The target is the bacterial large ribosomal subunit protein uL6.

Target sequence: MSRIGKLPIKLPKDVAVKLKGSDVSIKGKKGELHYTINPGITVKQEEETLVVERSNDSREQKSLHGLTRALLQNMVTGVTEGYTKTLQVIGTGFTAETVGPWLRLNLGYAHDILMEVPEGLEVTATAVSRREQGRLGVQAVIKVTGIDKEDVGKFAAEIRRCRLPENYKGKGIRYEGEYVRIKPGKAGATA

Starting nanobody, numbered sequentially like the target: QVQLQESGGGLVQAGGSLRLSCAASGQTAHPSINGWFRQAPGKEREFVALIHKFKASLYYADSVQGRFTISRDNAETTVYLQMNSLKPEDTAVYYCAAWEANDKMRWVFEDYWGQGTQVTVSS

All structures and binding outcomes here come from computation, and none was measured.

## Step 1: F109→M

Binder F109, in CDR3, had no assignable partners because the starting design could not be placed reliably on the target. Methionine was predicted to diminish binding. The placement remained uncertain, offering no structural explanation, and the start stayed the running best.

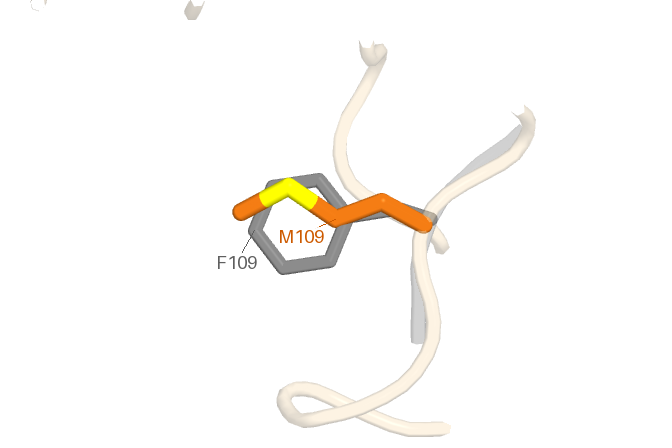
F109→M with the old binder overlaid on the new pose, old side chain gray and new orange; target residues, blue in other close-ups, are too distant to be drawn. Throughout, dashed lines are the polar contacts of just the one model drawn; the description keeps to bonds found in a majority of the models.

## Step 2: Y59→I + D111→H

Neither binder Y59 in CDR2 nor D111 in CDR3 had dependable contacts. Changing both was predicted to be neutral. No clear binding mode emerged, and neither substitution was kept.

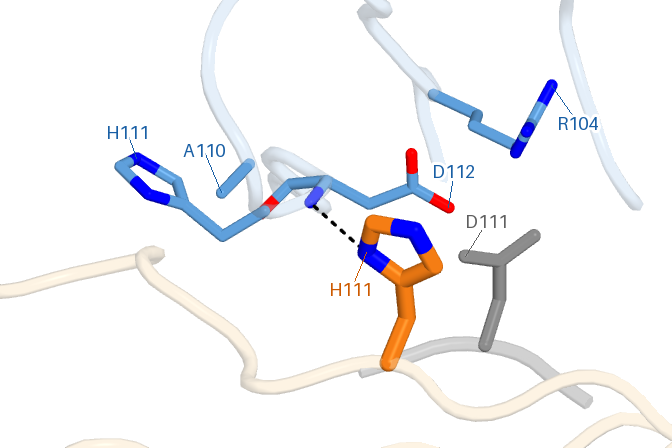
D111→H with target R104, A110, H111 and D112.

## Step 3: F109→E + E110→W

This pair reversed the order of an aromatic and an acidic residue in CDR3, neither with known partners. Predicted affinity was lower. The complex was still unresolved, and the pair was dropped.

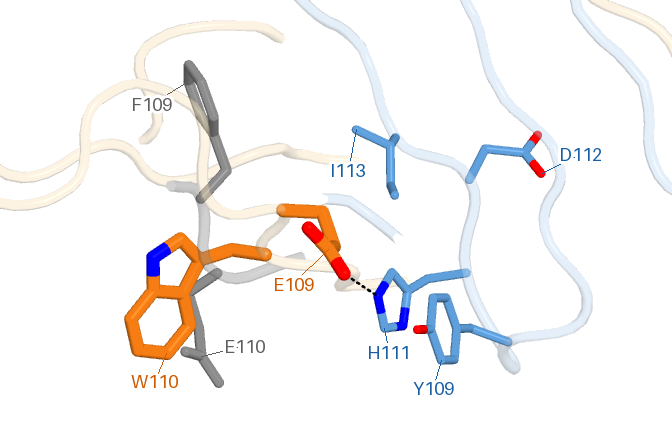
F109→E + E110→W with target Y109, H111, D112 and I113, the old binder overlaid on the new pose.

## Step 4: I33→V + W107→N

Binder I33 in CDR1 and W107 in CDR3, also without defined contacts, both became smaller. The variant scored below the start, which was retained. With neither design firmly docked, the cause was unclear.

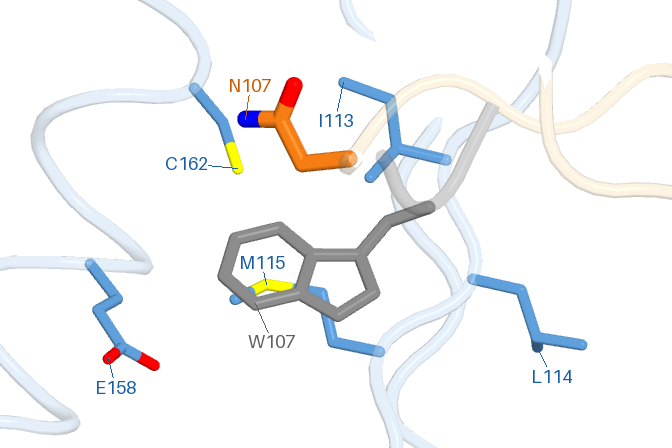
W107→N with target I113, L114, M115, E158 and C162.

## Step 5: F109→W + D111→G

Binder F109, still without established partners, was enlarged, while the equally unplaced D111 lost its side chain. The pair was predicted to boost binding and became the running best.

A defined interface now appeared. Binder W109 made a backbone hydrogen bond with target L114 and lay against L114 and E116, while binder G111 bonded backbone to backbone with target D112. This suggested that CDR3 ran along a target strand as in a β-sheet. Removing an acid beside D112 may have relieved repulsion, but neither substitution was tested alone.

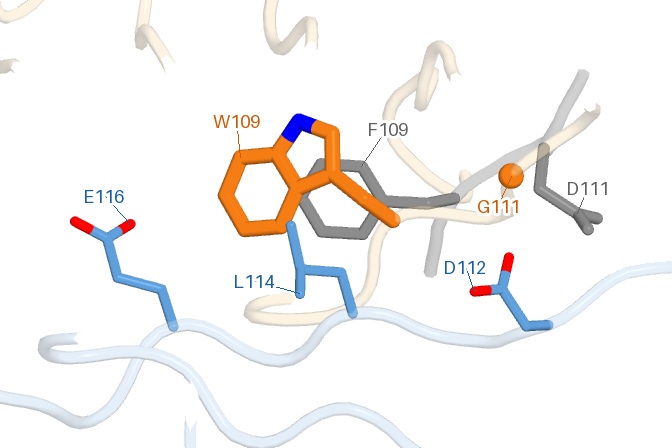
F109→W + D111→G with target D112, L114 and E116, the old binder overlaid on the new pose.

## Step 6: L50→Y

Binder L50, in CDR2, rested against target W102. With tyrosine, predicted affinity decreased and the pose became unreliable. The larger ring may not have fitted beside the tryptophan, and leucine stayed.

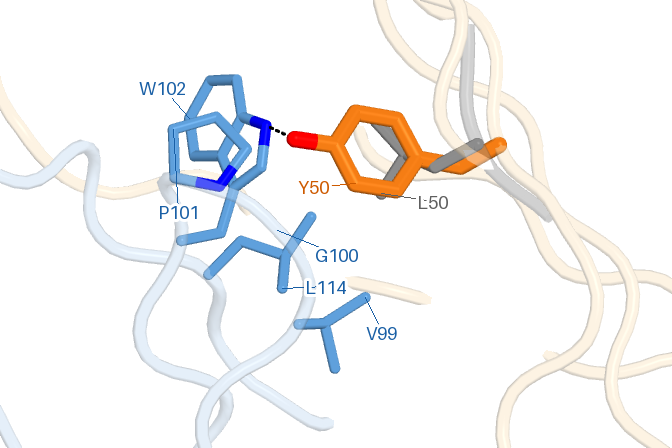
L50→Y with target V99, G100, P101, W102 and L114.

## Step 7: L50→Q

The same leucine against target W102 became glutamine, closer in size but polar. This was predicted to be deleterious, and the docking again lost definition. Together, the two rejected variants suggested that the site favored a compact, nonpolar side chain.

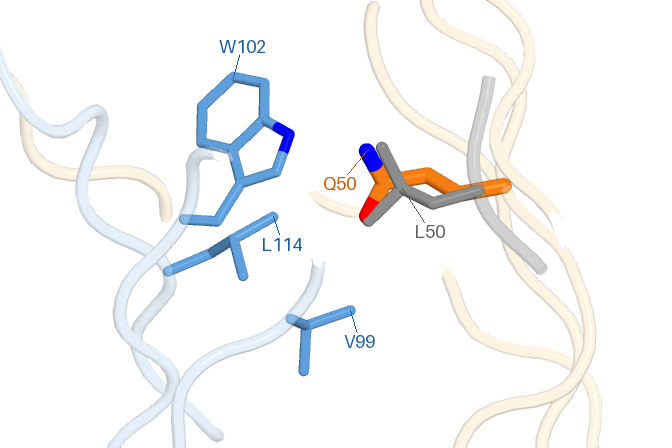
L50→Q with target V99, W102 and L114.

## Step 8: W109→H + G111→K

Binder W109 and G111 paired with the backbone of target L114 and D112, and W109 also touched E116. The double substitution scored below the running best and was discarded. No trustworthy pose remained, so lost hydrophobic surface at 109 could not be separated from added bulk at 111.

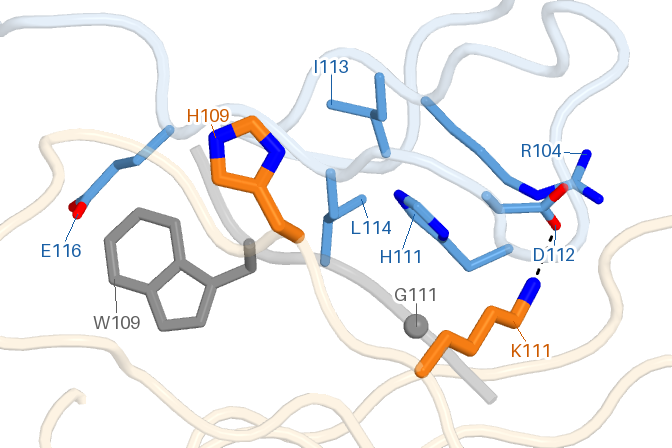
W109→H + G111→K with target R104, H111, D112, I113, L114 and E116.

## Step 9: G111→Y

Binder G111, whose contact was the backbone bond to target D112, was changed alone. Predicted affinity was far lower, and the binder could no longer be positioned with confidence. Glycine stayed, probably suiting the site because a ring crowded the strand or the loop needed glycine's backbone freedom.

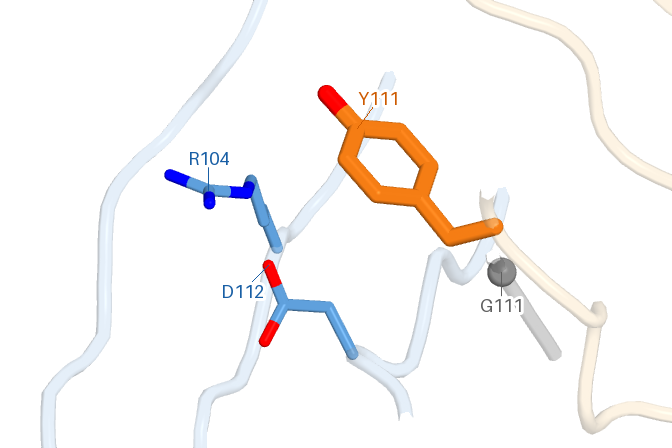
G111→Y with target R104 and D112.

## Step 10: W107→Y

Binder W107 made a backbone bond with target E116, and its side chain met P118 and the helix residues F155 and E158. Tyrosine was predicted to be neutral and was not adopted. It only grazed target L114, M115 and E116, so the contacts did not explain why it held up.

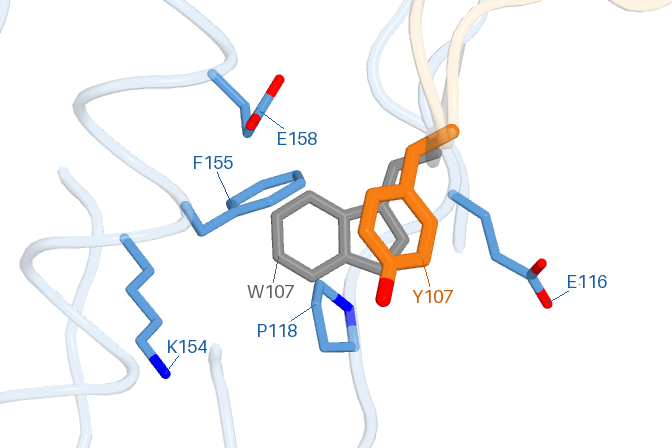
W107→Y with target E116, P118, K154, F155 and E158.

## Step 11: W99→F + G111→I

Binder W99, in CDR3, hydrogen-bonded to target D112 and leaned on D112 and L114, while G111 paired with the D112 backbone. Predicted affinity decreased sharply, and the pair was rejected. The pose was uncertain; phenylalanine lacks a side-chain hydrogen-bond donor and isoleucine adds branched bulk, so either could have been responsible.

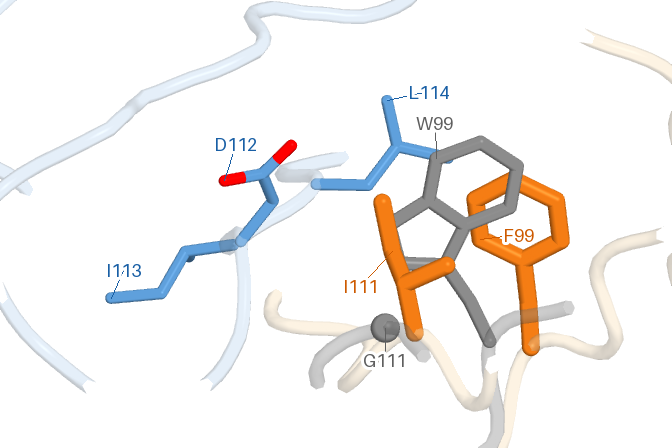
W99→F + G111→I with target D112, I113 and L114.

## Step 12: W99→Y

Binder W99, bonded to target D112 and touching L114, was now changed alone. Predicted affinity increased, and Y99 entered the running best. Tyrosine kept the same contacts, so they did not account for the gain, though its hydroxyl may have met the aspartate at a better angle than the indole NH.

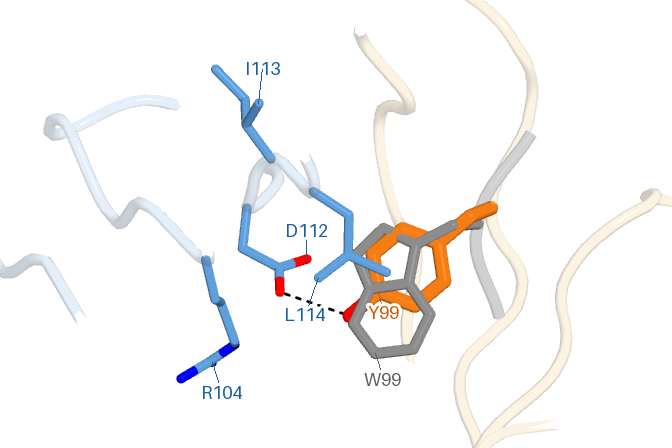
W99→Y with target R104, D112, I113 and L114.

## Step 13: Y99→R + W107→N

Binder Y99 engaged target D112 and L114, while W107 bonded to the E116 backbone and lay against P118, K154, F155 and E158. Replacing both was predicted to be strongly deleterious, and no credible pose survived. Arginine could in principle pair with D112, but losing both aromatic surfaces may have outweighed that. Both rings were retained.

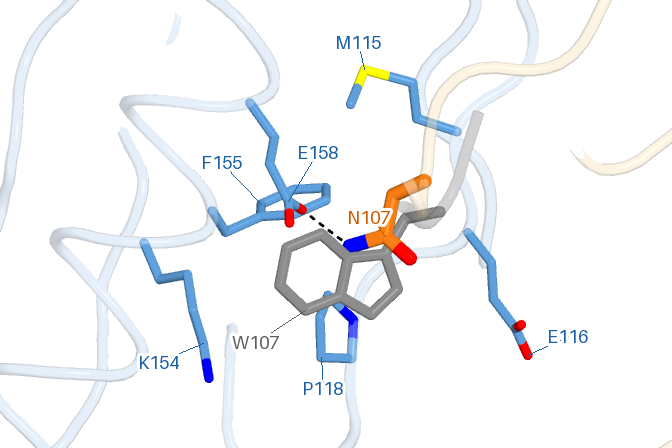
W107→N with target M115, E116, P118, K154, F155 and E158.

## Step 14: Y99→G + G111→N

Both binder positions held target D112, with Y99 also reaching L114. The variant scored far below the running best and was set aside.

Binder N111 kept the backbone bond and touched D112, so a side chain could be accommodated there. G99, however, made no consistent contact, and binder Y59 lost target G100. Removing the tyrosine was a plausible cause, although it was not isolated.

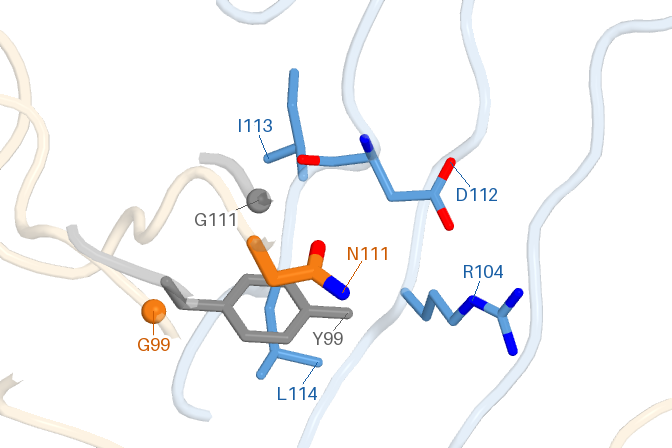
Y99→G + G111→N with target R104, D112, I113 and L114.

## Step 15: W107→M + G111→Y

Binder W107 spanned target E116, P118 and the neighboring helix, and G111 paired with D112. The combination was predicted to diminish binding greatly, leaving the pose undefined, and was dropped. G111→Y had done likewise alone, so little could be learned about methionine at 107.

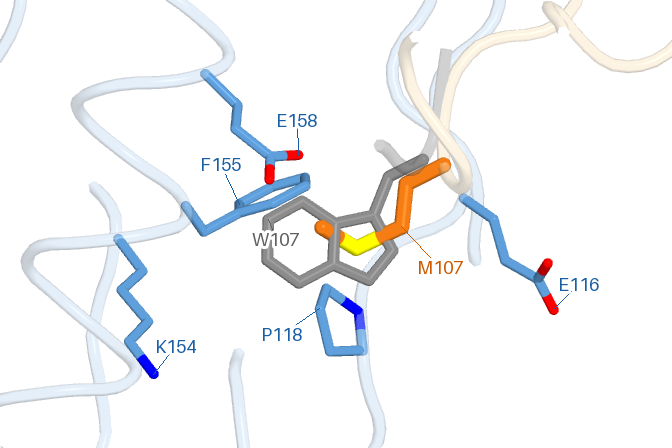
W107→M with target E116, P118, K154, F155 and E158.

## Step 16: W109→V

In the running best, binder W109 bonded to the backbone of target L114 and rested on E116. Predicted affinity was lower with valine, which was not kept. It preserved the bond and touched L114, but binder Y59 lost target G100. The short, branched side chain may have filled the space poorly.

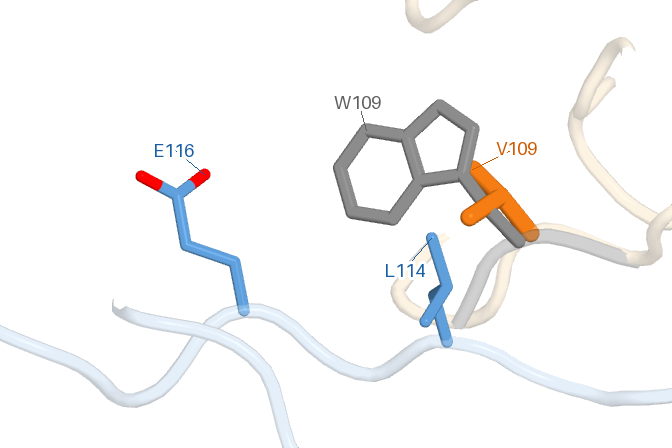
W109→V with target L114 and E116.

## Step 17: W109→M

The same tryptophan, paired with target L114 and touching E116, became methionine. This was predicted to be beneficial and was carried forward.

Methionine kept the backbone bond and settled against L114. Valine had those contacts too, so the difference perhaps lay in a longer, flexible chain molding to the leucine. Methionine here had scored below phenylalanine in step 1, before G111 and Y99 were present, so its value apparently depended on context.

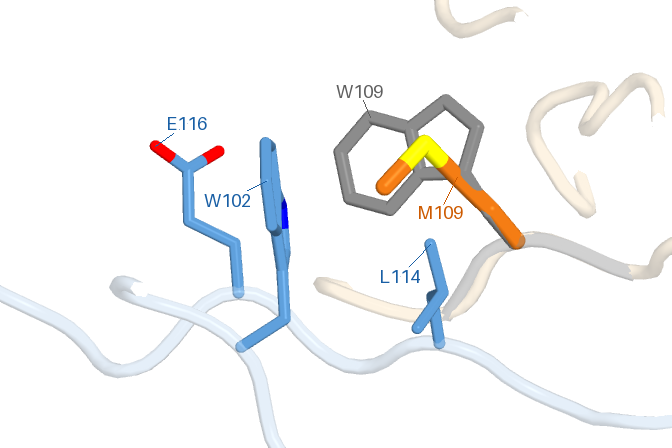
W109→M with target W102, L114 and E116.

## Step 18: I33→V + V108→Y

Binder I33 touched target W102 and L114, and binder V108, in CDR3, touched M115. Predicted affinity was higher for the pair, which became the running best.

V33 kept the same partners, while Y108 hydrogen-bonded to target H111 and nestled against I113 and C162. Elsewhere, binder M105 lost contact with target E158, and binder R106 gave up its backbone bond to E158 and approached the like-charged K154. The tyrosine's reach plausibly outweighed these costs, though the valine's share was unknown.

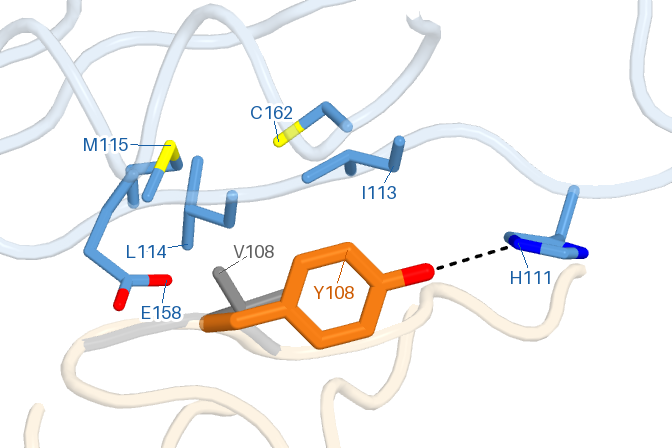
V108→Y with target H111, I113, L114, M115, E158 and C162.

## What the target wants

The best design overall carried I33→V + W99→Y + V108→Y + F109→M + D111→G. It scored far above the start, with a confidently modelled interface.

Final sequence: QVQLQESGGGLVQAGGSLRLSCAASGQTAHPSVNGWFRQAPGKEREFVALIHKFKASLYYADSVQGRFTISRDNAETTVYLQMNSLKPEDTAVYYCAAYEANDKMRWYMEGYWGQGTQVTVSS

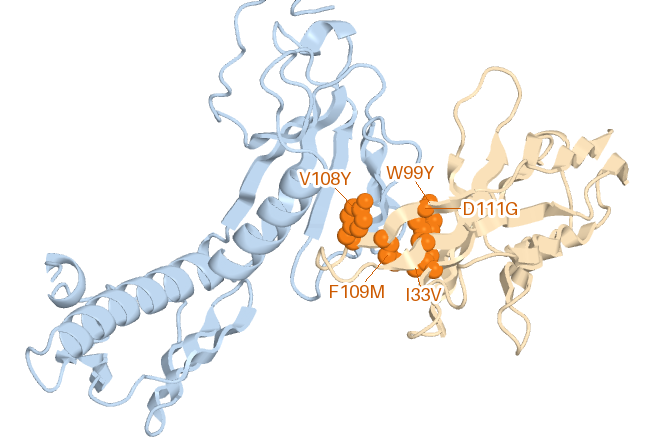
The final complex, target pale blue and binder pale orange, with side chains that differ from the start as orange spheres.

The predictions favor a CDR3 that pairs with the target backbone, binder positions 107, 109 and 111 meeting target E116, L114 and D112. They favor an aromatic at 107, where tryptophan reached P118 and the helix around F155, and a flexible hydrophobe at 109 against L114, with glycine at 111. An aromatic hydrogen-bond donor suits binder position 99, tyrosine above tryptophan, facing target D112. Tyrosine at 108, bridging target H111, I113 and C162, is supported only together with V33.

Target W102 anchors a second, largely nonpolar patch, covered by binder V33, L50, H52 and Y59. Around it, binder K55 forms a salt bridge with target E116, framework F47 meets target V99, and framework F37 and W113 meet target R104; these three framework positions and K55 were never varied.

The predictions argue against bulk at binder position 111, a larger or polar residue at 50, and valine at 109 once the strand is paired. Losing the donor ring at 99 also looks unfavorable, although that was only seen in double substitutions.